# Reshaping a minibinder against a DUF262 domain-containing protein

The surface this binder covers on its target, a DUF262 domain-containing protein from Gammaproteobacteria, is mostly helical: a stretch of aliphatic and aromatic side chains bordered by charged residues and a loop. The 66-residue minibinder lays its third helix along the hydrophobic part and its second along the charged edge. All structures and shifts in binding described here are computed, and none has been confirmed by measurement.

Target sequence: MESFLSATDNGISAKRMKDKYLILRFLGFYLLRTNQLGNLEYKSDIDEFLAAVMKQINSYDDSKIVELENLFLNAMNNCYKVLGNNAYRFDNPERRRPINMGLFESLSYAFALPRAENINSSKFKQRVDSLKAEMDQSKMFTAIDSSNAVKYRFDKADEIRMELSHA

Starting binder, our first parent sequence: MFEKLYELEERMNSSDPEEREKAVDELAELMEKLRDSDSEEAVEAWLLAIFILFRYLLRYRLMRRQ

In silico complex, binder last:
């Protein structure tokens, strides 16, 4: 996060960059996991990865941009419909935990479906709640940008994504 | 709250880059407050806000100052 903020807009506060960073991370990992980045690999350097992603997105035509907009809208609507107010947060009965970047990008990816008309909300809420509890106890959310941590959460998200896409 | 978000979105489509940047700064400040609120309305507003920002960043190809 710090290096990204330095590279993109010197002088913008970290607050103002946080939501941009969430968006760029989602786009980068979504494109990576859906094989839209060619031979680009993620090698534990988030700043280098996001810079390469931005370069590619800057070359997209308007039709591709609209496709990505609709995809993200669908992902967020699905996450909210299924998970409600705490979609992108680990659970805590005493206080609301902050939006977690790893959850935001991986759960948005899992629910980024072309159309999500037949989601069994109660089933998938239980499924994701169990996964969030498992993830919260894991060591994979201490250094979230390591290749192992990225692989862990996106492999789990792929399980959910495949279950959602099951016809 | 949603009226303000739609006003900010309109300003983010201004032909004037400085007006767009001011609106983005205002949106970011609002989004911080929305993230900290426990209300259902704030969650819905944050979801609208991040989509507005998402669309802005993509349509301007994540533009940054030179």
């Amino acid at each position: 996060m710090e290096s990204f903020l330095s590279a993109t807009d010197n002088g913008i506060s970290a607050k103002r960059m946080k939501d941009k960073y969430l968006i760029l991370r989602f786009l980068g990992f979504y494109l990576l996991r859906t094989n839209q980045l060619g031979n680009l690999e993620y090698k534990s350097d988030i700043d280098e990865f996001l810079a390469a992603v931005m370069k590619q997105i800057n070359s997209y035509d308007d039709s591709k941009i609209v496709e990505l907009e609709n995809l993200f809208l669908n992902a967020m609507n699905n996450c909210y419909k299924v998970l409600g107010n705490n979609a992108y947060r680990f659970d805590n009965p005493e206080r609301r935990r902050p939006i977690n970047m790893g959850l935001f990008e991986s759960l948005s990816y899992a629910f980024a479906l072309p159309r999500a008309e037949n989601i069994n909300s109660s089933k998938f809420k239980q499924r994701v709640d169990s996964l969030k509890a498992e993830m919260d106890q894991s060591k994979m959310f201490t250094a979230i940008d390591s290749s192992n941590a990225v692989k862990y959460r996106f492999d789990k998200a792929d399980e959910i994504r495949m279950e959602l896409s099951h016809a | 709250m949603f009226e303000k978000l739609y006003e900010l979105e309109e300003r983010m489509n201004s032909s004037d880059p400085e007006e767009r940047e001011k609106a983005v700064d205002e949106l970011a400040e609002l989004m911080e407050k929305l993230r900290d609120s426990d209300s259902e309305e704030a969650v819905e507003a944050w979801l609208l806000a991040i989509f507005i920002l998402f669309r802005y960043l993509l349509r301007y190809r994540l533009m940054r100052r030179q």

## Step 1: Arg55Phe + Arg59Tyr

Arg55Phe + Arg59Tyr makes the binder far inferior to the parent sequence in predicted binding. Both positions face target Glu69 from helix 3. Phe55 still touches it, but Tyr59 gives up the salt bridge, suggesting that this acidic spot prefers a positive partner.

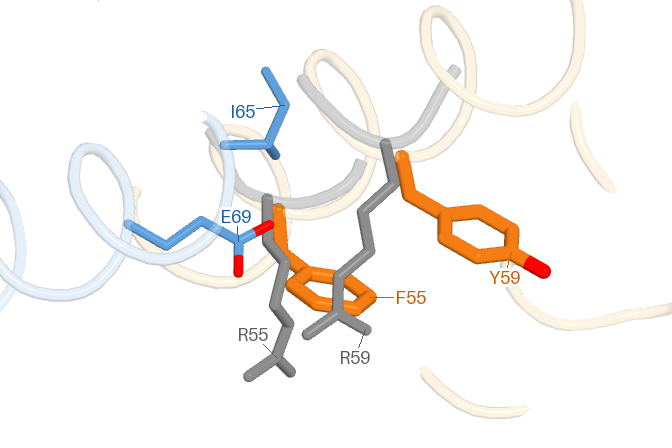
Arg55Phe + Arg59Tyr near target Ile65 and Glu69, with old side chains gray, new ones orange and target residues blue. Only one of the repeated predictions is pictured each time, with dashes for its possible hydrogen bonds; only those that persist from model to model count as bonds in the text.

## Step 2: Glu32Ala + Leu47Asp

Once Glu32Ala + Leu47Asp is made, the binder is expected to grip far more loosely, and it cannot be placed reliably. Alanine cannot keep the salt bridge to target Lys15, while aspartate puts charge where leucine met target Met76 and Tyr80. Either could be costly.

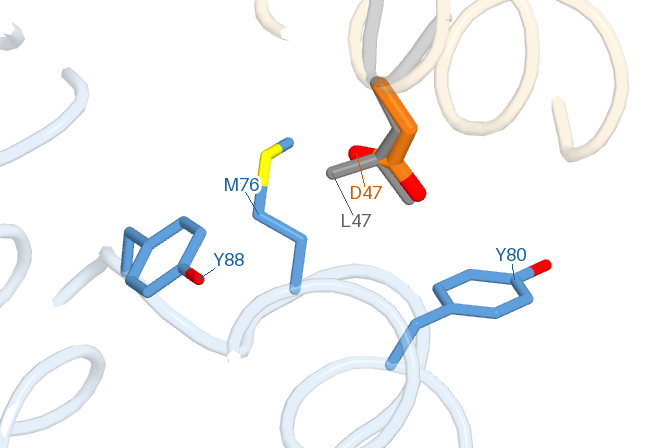
Leu47Asp laid onto the earlier pose, beside target Met76, Tyr80 and Tyr88.

## Step 3: Phe54Asn + Arg61Ser

Phe54Asn + Arg61Ser sharply reduces predicted binding, leaving no trustworthy pose. Binder Phe54 had filled a hydrophobic pocket around target Ile23 and Phe72, and binder Arg61 had paired with target Asp62. A polar amide probably suits that pocket poorly, though the changes are not separated.

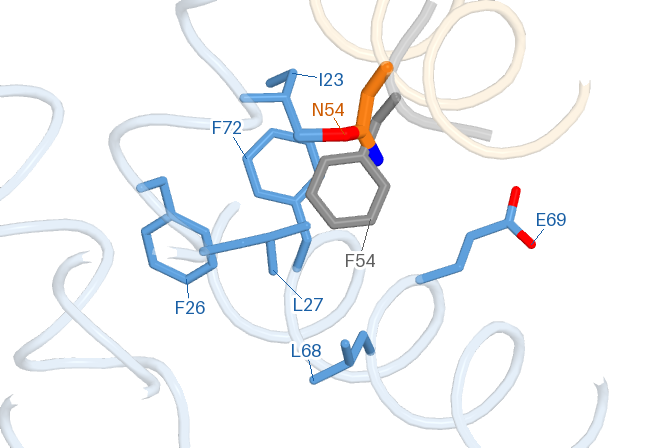
Phe54Asn among target Ile23, Phe26, Leu27, Leu68 and Phe72.

## Step 4: Met31Ala + Phe51His

With Met31Ala + Phe51His, the modelled association deteriorates badly. Ala31 no longer reaches target Asp19, and His51 keeps target Leu73 but loses Glu69. The salt bridge to target Lys15 also goes, so the damage may involve both helices.

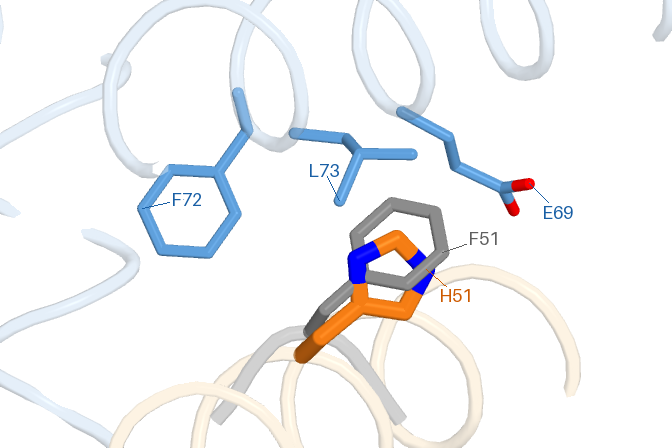
Phe51His beside target Glu69, Phe72 and Leu73.

## Step 5: Phe54Ala + Arg64Gly

Phe54Ala + Arg64Gly is predicted to bind far worse than the parent sequence. Ala54 retains only target Ile23 and Phe72, the pose shifts, and helix 2 loses salt bridges to target Lys15 and Arg16. Binder position 64 has no lasting contact either way, but that does not clear the glycine of blame.

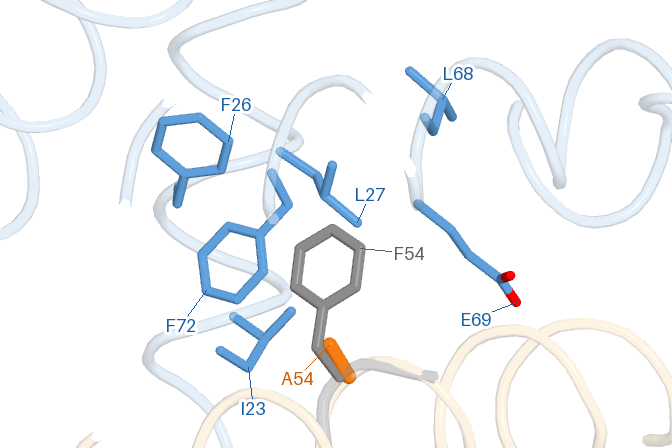
Phe54Ala among target Ile23, Phe26, Leu27, Leu68 and Phe72.

## Step 6: Arg61Gly

After Arg61Gly, the computed grip is about as tight as before. The end of helix 3 loses its salt bridge to target Asp62 and its hydrogen bond to the backbone of target Tyr60, so these seem dispensable. The parent sequence stays.

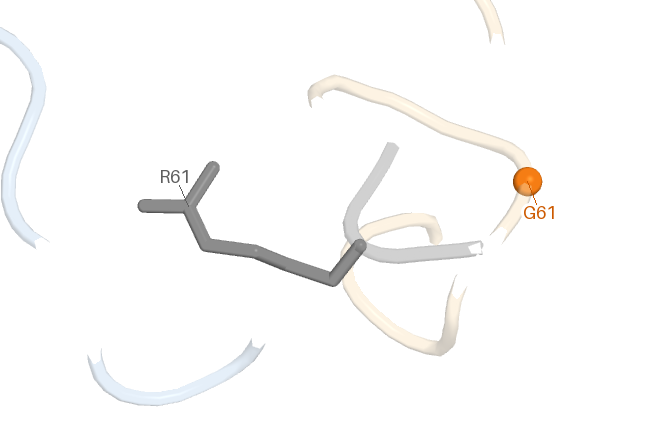
Arg61Gly, with the old binder laid onto the new pose.

## Step 7: Val43Leu + Arg59Tyr

Val43Leu + Arg59Tyr greatly reduces predicted binding. Leu43 gains target Tyr88, but the pose shifts and Tyr59 again forfeits the bridge to target Glu69. That loss, shared with step 1, is suspicious, although the bulkier leucine may contribute.

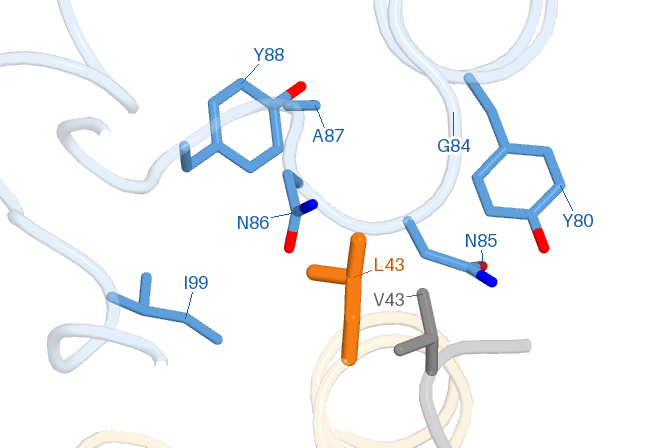
Val43Leu beside target Tyr80, Asn85 and Tyr88.

## Step 8: Leu58Gln + Leu62Asp

With Leu58Gln + Leu62Asp, the computed association deteriorates severely and the placement becomes uncertain. Binder Leu58 had rested on target Leu27 and Ile65, and binder Leu62 on target Leu24 and Met54. Polar replacements presumably cover this greasy surface poorly.

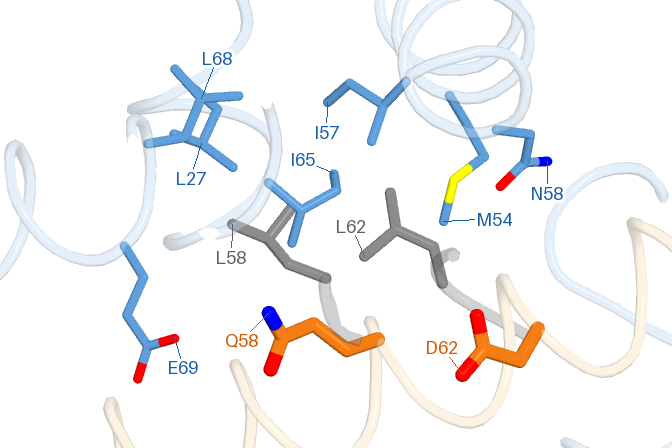
Leu58Gln + Leu62Asp near target Leu27, Met54 and Ile65.

## Step 9: Trp46Ile

Trp46Ile alone leaves the binder far inferior in predicted binding, with no dependable pose. The tryptophan had reached from helix 3 to target Tyr88, Ile99 and Phe104, a span that isoleucine is probably too small to cover.

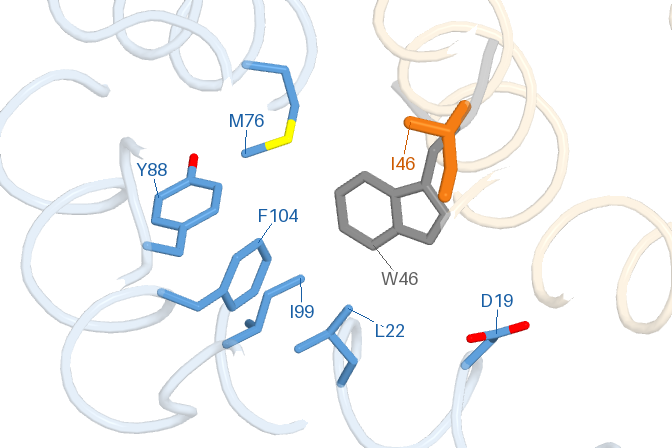
Trp46Ile among target Tyr88, Ile99 and Phe104.

## Step 10: Met31His + Arg55Thr

Once Met31His + Arg55Thr is made, the expected grip is much looser. The old side chains lay against target Asp19 and Glu69, respectively. Without a credible new pose, the contacts cannot say which change matters.

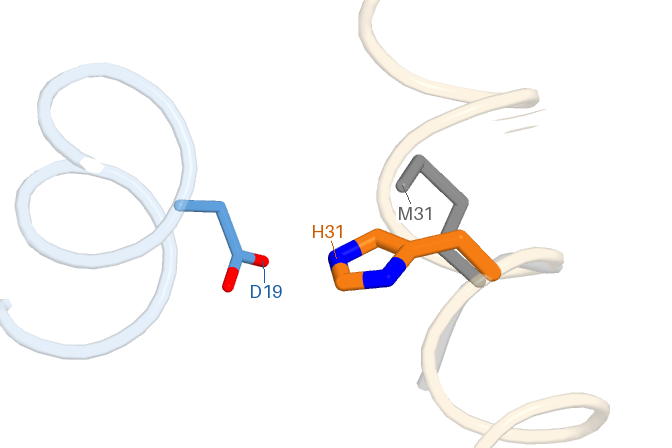
Met31His beside target Asp19.

## Step 11: Arg35Glu

Arg35Glu improves predicted binding and enters the parent sequence. On helix 2, arginine paired with target Asp19 while sitting near the like charge of target Lys18; glutamate reverses that arrangement. Both hydrogen-bond through the backbone to target Arg89. The lysine- and arginine-rich surroundings may favor an acid overall.

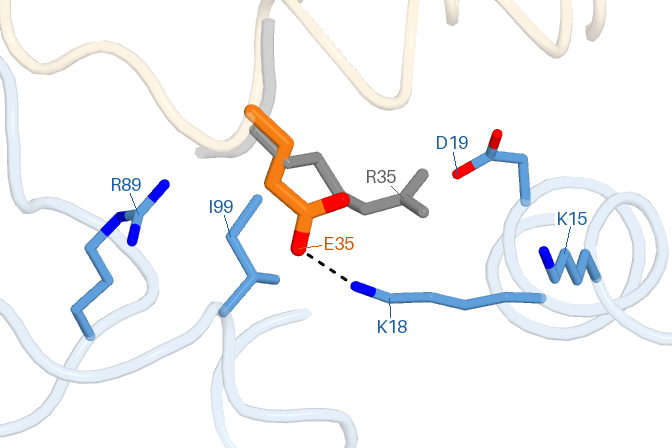
Arg35Glu among target Lys15, Lys18, Asp19 and Arg89.

## Step 12: Phe51Leu

With Phe51Leu, the modelled association deteriorates relative to the new parent sequence. The ring touched target Glu69, Leu73 and Met76, whereas leucine reaches only Leu73, so breadth seems useful here.

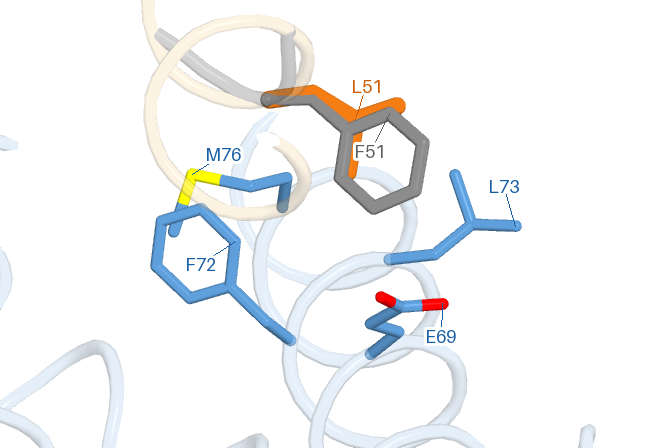
Phe51Leu beside target Glu69, Leu73 and Met76.

## Step 13: Leu62Ile + Arg64Ile

Leu62Ile + Arg64Ile is predicted to be on par with the parent sequence and is not kept. These tail positions only graze the target beforehand. Afterward Ile62 has no stable partner and Ile64 merely brushes target Met54.

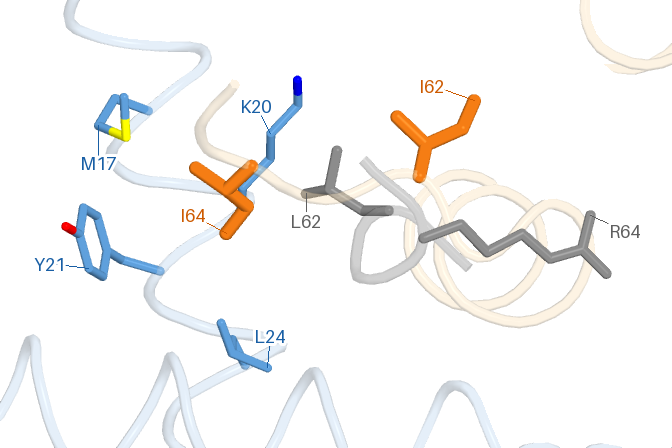
Leu62Ile + Arg64Ile near target Lys20, Tyr21 and Leu24, with the old binder laid onto the new pose.

## Step 14: Glu35Asp + Phe54Ala

After Glu35Asp + Phe54Ala, the binder is expected to grip about as tightly, and the parent sequence stays. Asp35 bridges to target Arg89 instead of Lys18. Ala54 vacates much of its pocket, but binder Leu58 picks up target Leu27, Leu68 and Glu69, perhaps compensating.

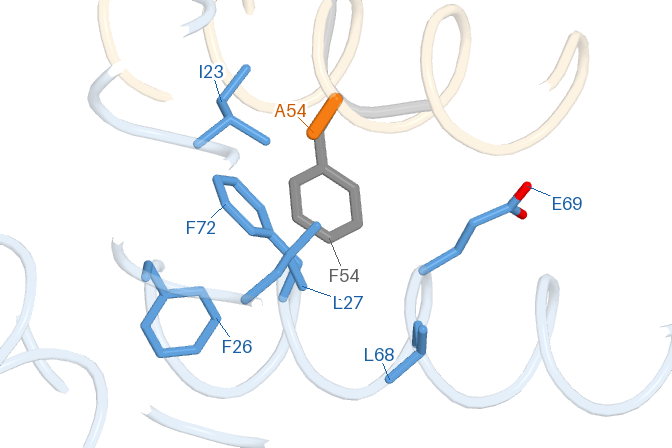
Phe54Ala with target Ile23, Leu27, Leu68, Glu69 and Phe72.

## Step 15: Arg61His

Arg61His does essentially nothing to predicted binding and is set aside. Histidine drops the links to target Asn58, Tyr60 and Asp62 and only skims target Lys20. As in step 6, those links appear to add little.

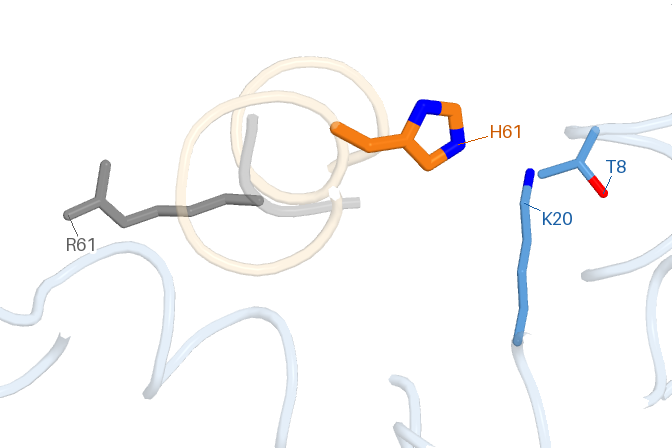
Arg61His near target Thr8 and Lys20, with the old binder laid onto the new pose.

## Step 16: Phe54Tyr

With Phe54Tyr, the computed association holds. Tyrosine keeps the ring's contacts and adds a hydrogen bond to the backbone of target Leu68, which may only repay the cost of burying a hydroxyl. It is not carried forward.

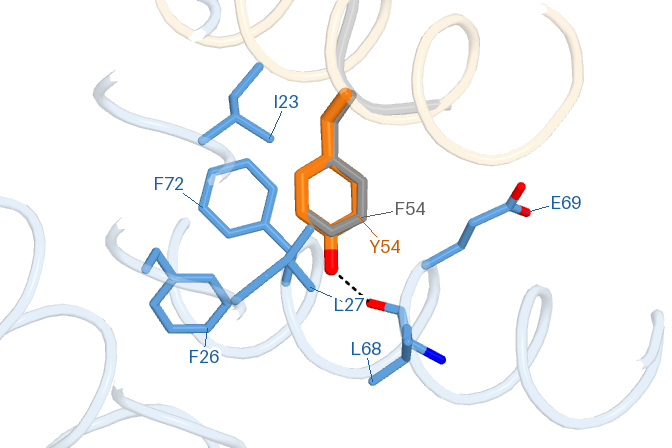
Phe54Tyr among target Ile23, Phe26, Leu68 and Phe72.

## Step 17: Ser37Asp + Phe54Ala

Ser37Asp + Phe54Ala makes the binder superior in predicted binding, and both changes are kept. In the binder's loop, Asp37 trades a backbone hydrogen bond with target Arg96 for a glancing contact, though its charge may suit that arginine. Binder Leu58 again takes up surface that Ala54 leaves. The contacts do not clearly explain the gain.

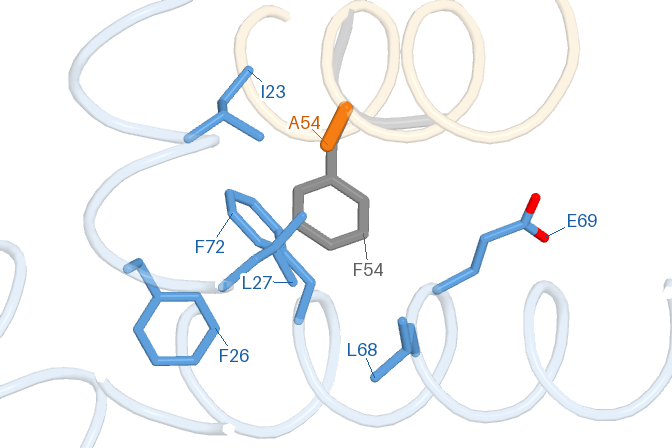
Phe54Ala beside target Ile23, Leu27, Leu68 and Phe72.

## Step 18: Glu44His

Once Glu44His is made, the modelled grip matches that of the updated parent sequence, which stays. Histidine loses the glutamate's hydrogen bond and contact with target Tyr80, suggesting that neither is essential.

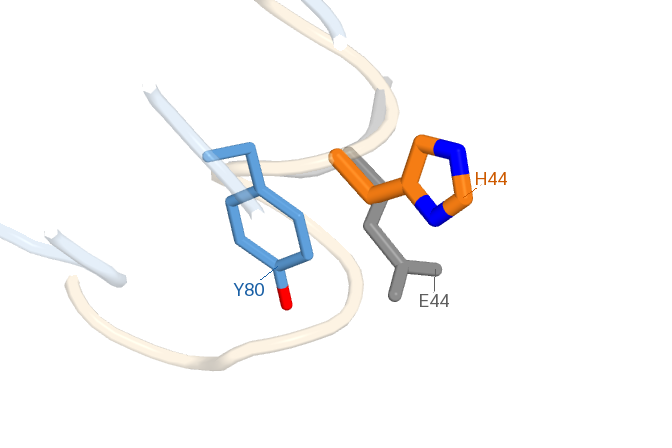
Glu44His near target Tyr80.

## Step 19: Val43Thr + Leu47Phe

Val43Thr + Leu47Phe improves predicted binding, and both changes are kept. Early in helix 3, Thr43 preserves valine's contacts and adds a hydrogen bond to target Asn85. Phe47 keeps target Met76 and Tyr80 and extends to Cys79 and Tyr88. The hydroxyl, the broader ring or both could be responsible.

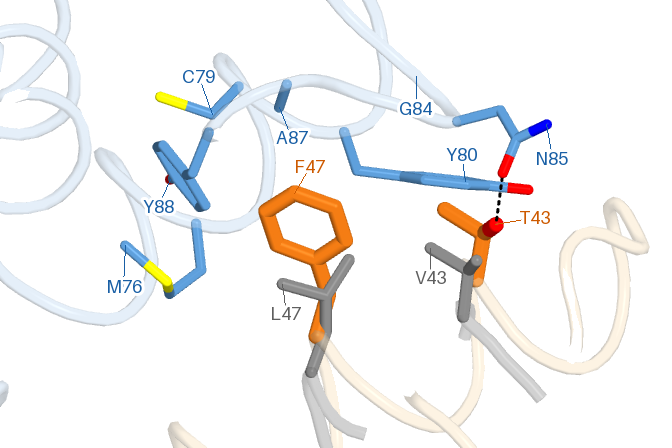
Val43Thr + Leu47Phe against target Met76, Cys79, Tyr80, Asn85 and Tyr88.

## Arg35Glu + Ser37Asp + Val43Thr + Leu47Phe + Phe54Ala

Together these changes give the best design of the run, predicted to bind far better than the start, with a confidently modelled interface.

Final sequence: MFEKLYELEERMNSSDPEEREKAVDELAELMEKLEDDDSEEATEAWFLAIFILARYLLRYRLMRRQ

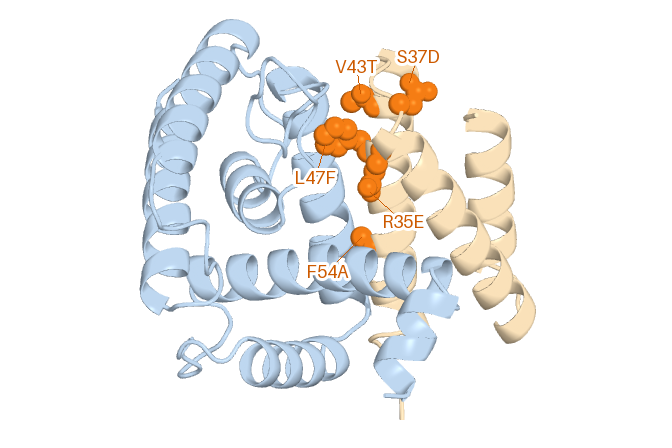
The final complex, with the target pale blue, the binder pale orange and side chains that differ from the start as orange spheres.

The predictions favor a hydrophobic face on binder helix 3, with large aromatics at 46 and 51, where single changes to smaller residues hurt. Paired changes also support phenylalanine at 47, threonine at 43 and leucine at 58. Binder position 54 depends on context: phenylalanine and tyrosine are comparable, while alanine appears in worse, equal and better designs.

Around that face, they favor an acid at binder position 35 and probably arginine at 59, opposite target Glu69. Binder Met31 is safest retained, since both pairs replacing it fare badly. Binder positions 44 and 61 look permissive. What the predictions argue against is trimming Trp46 or Phe51 and, on the less certain evidence of pairs, putting acids or amides at 47, 54 or 58, where the target offers mainly hydrophobic surface.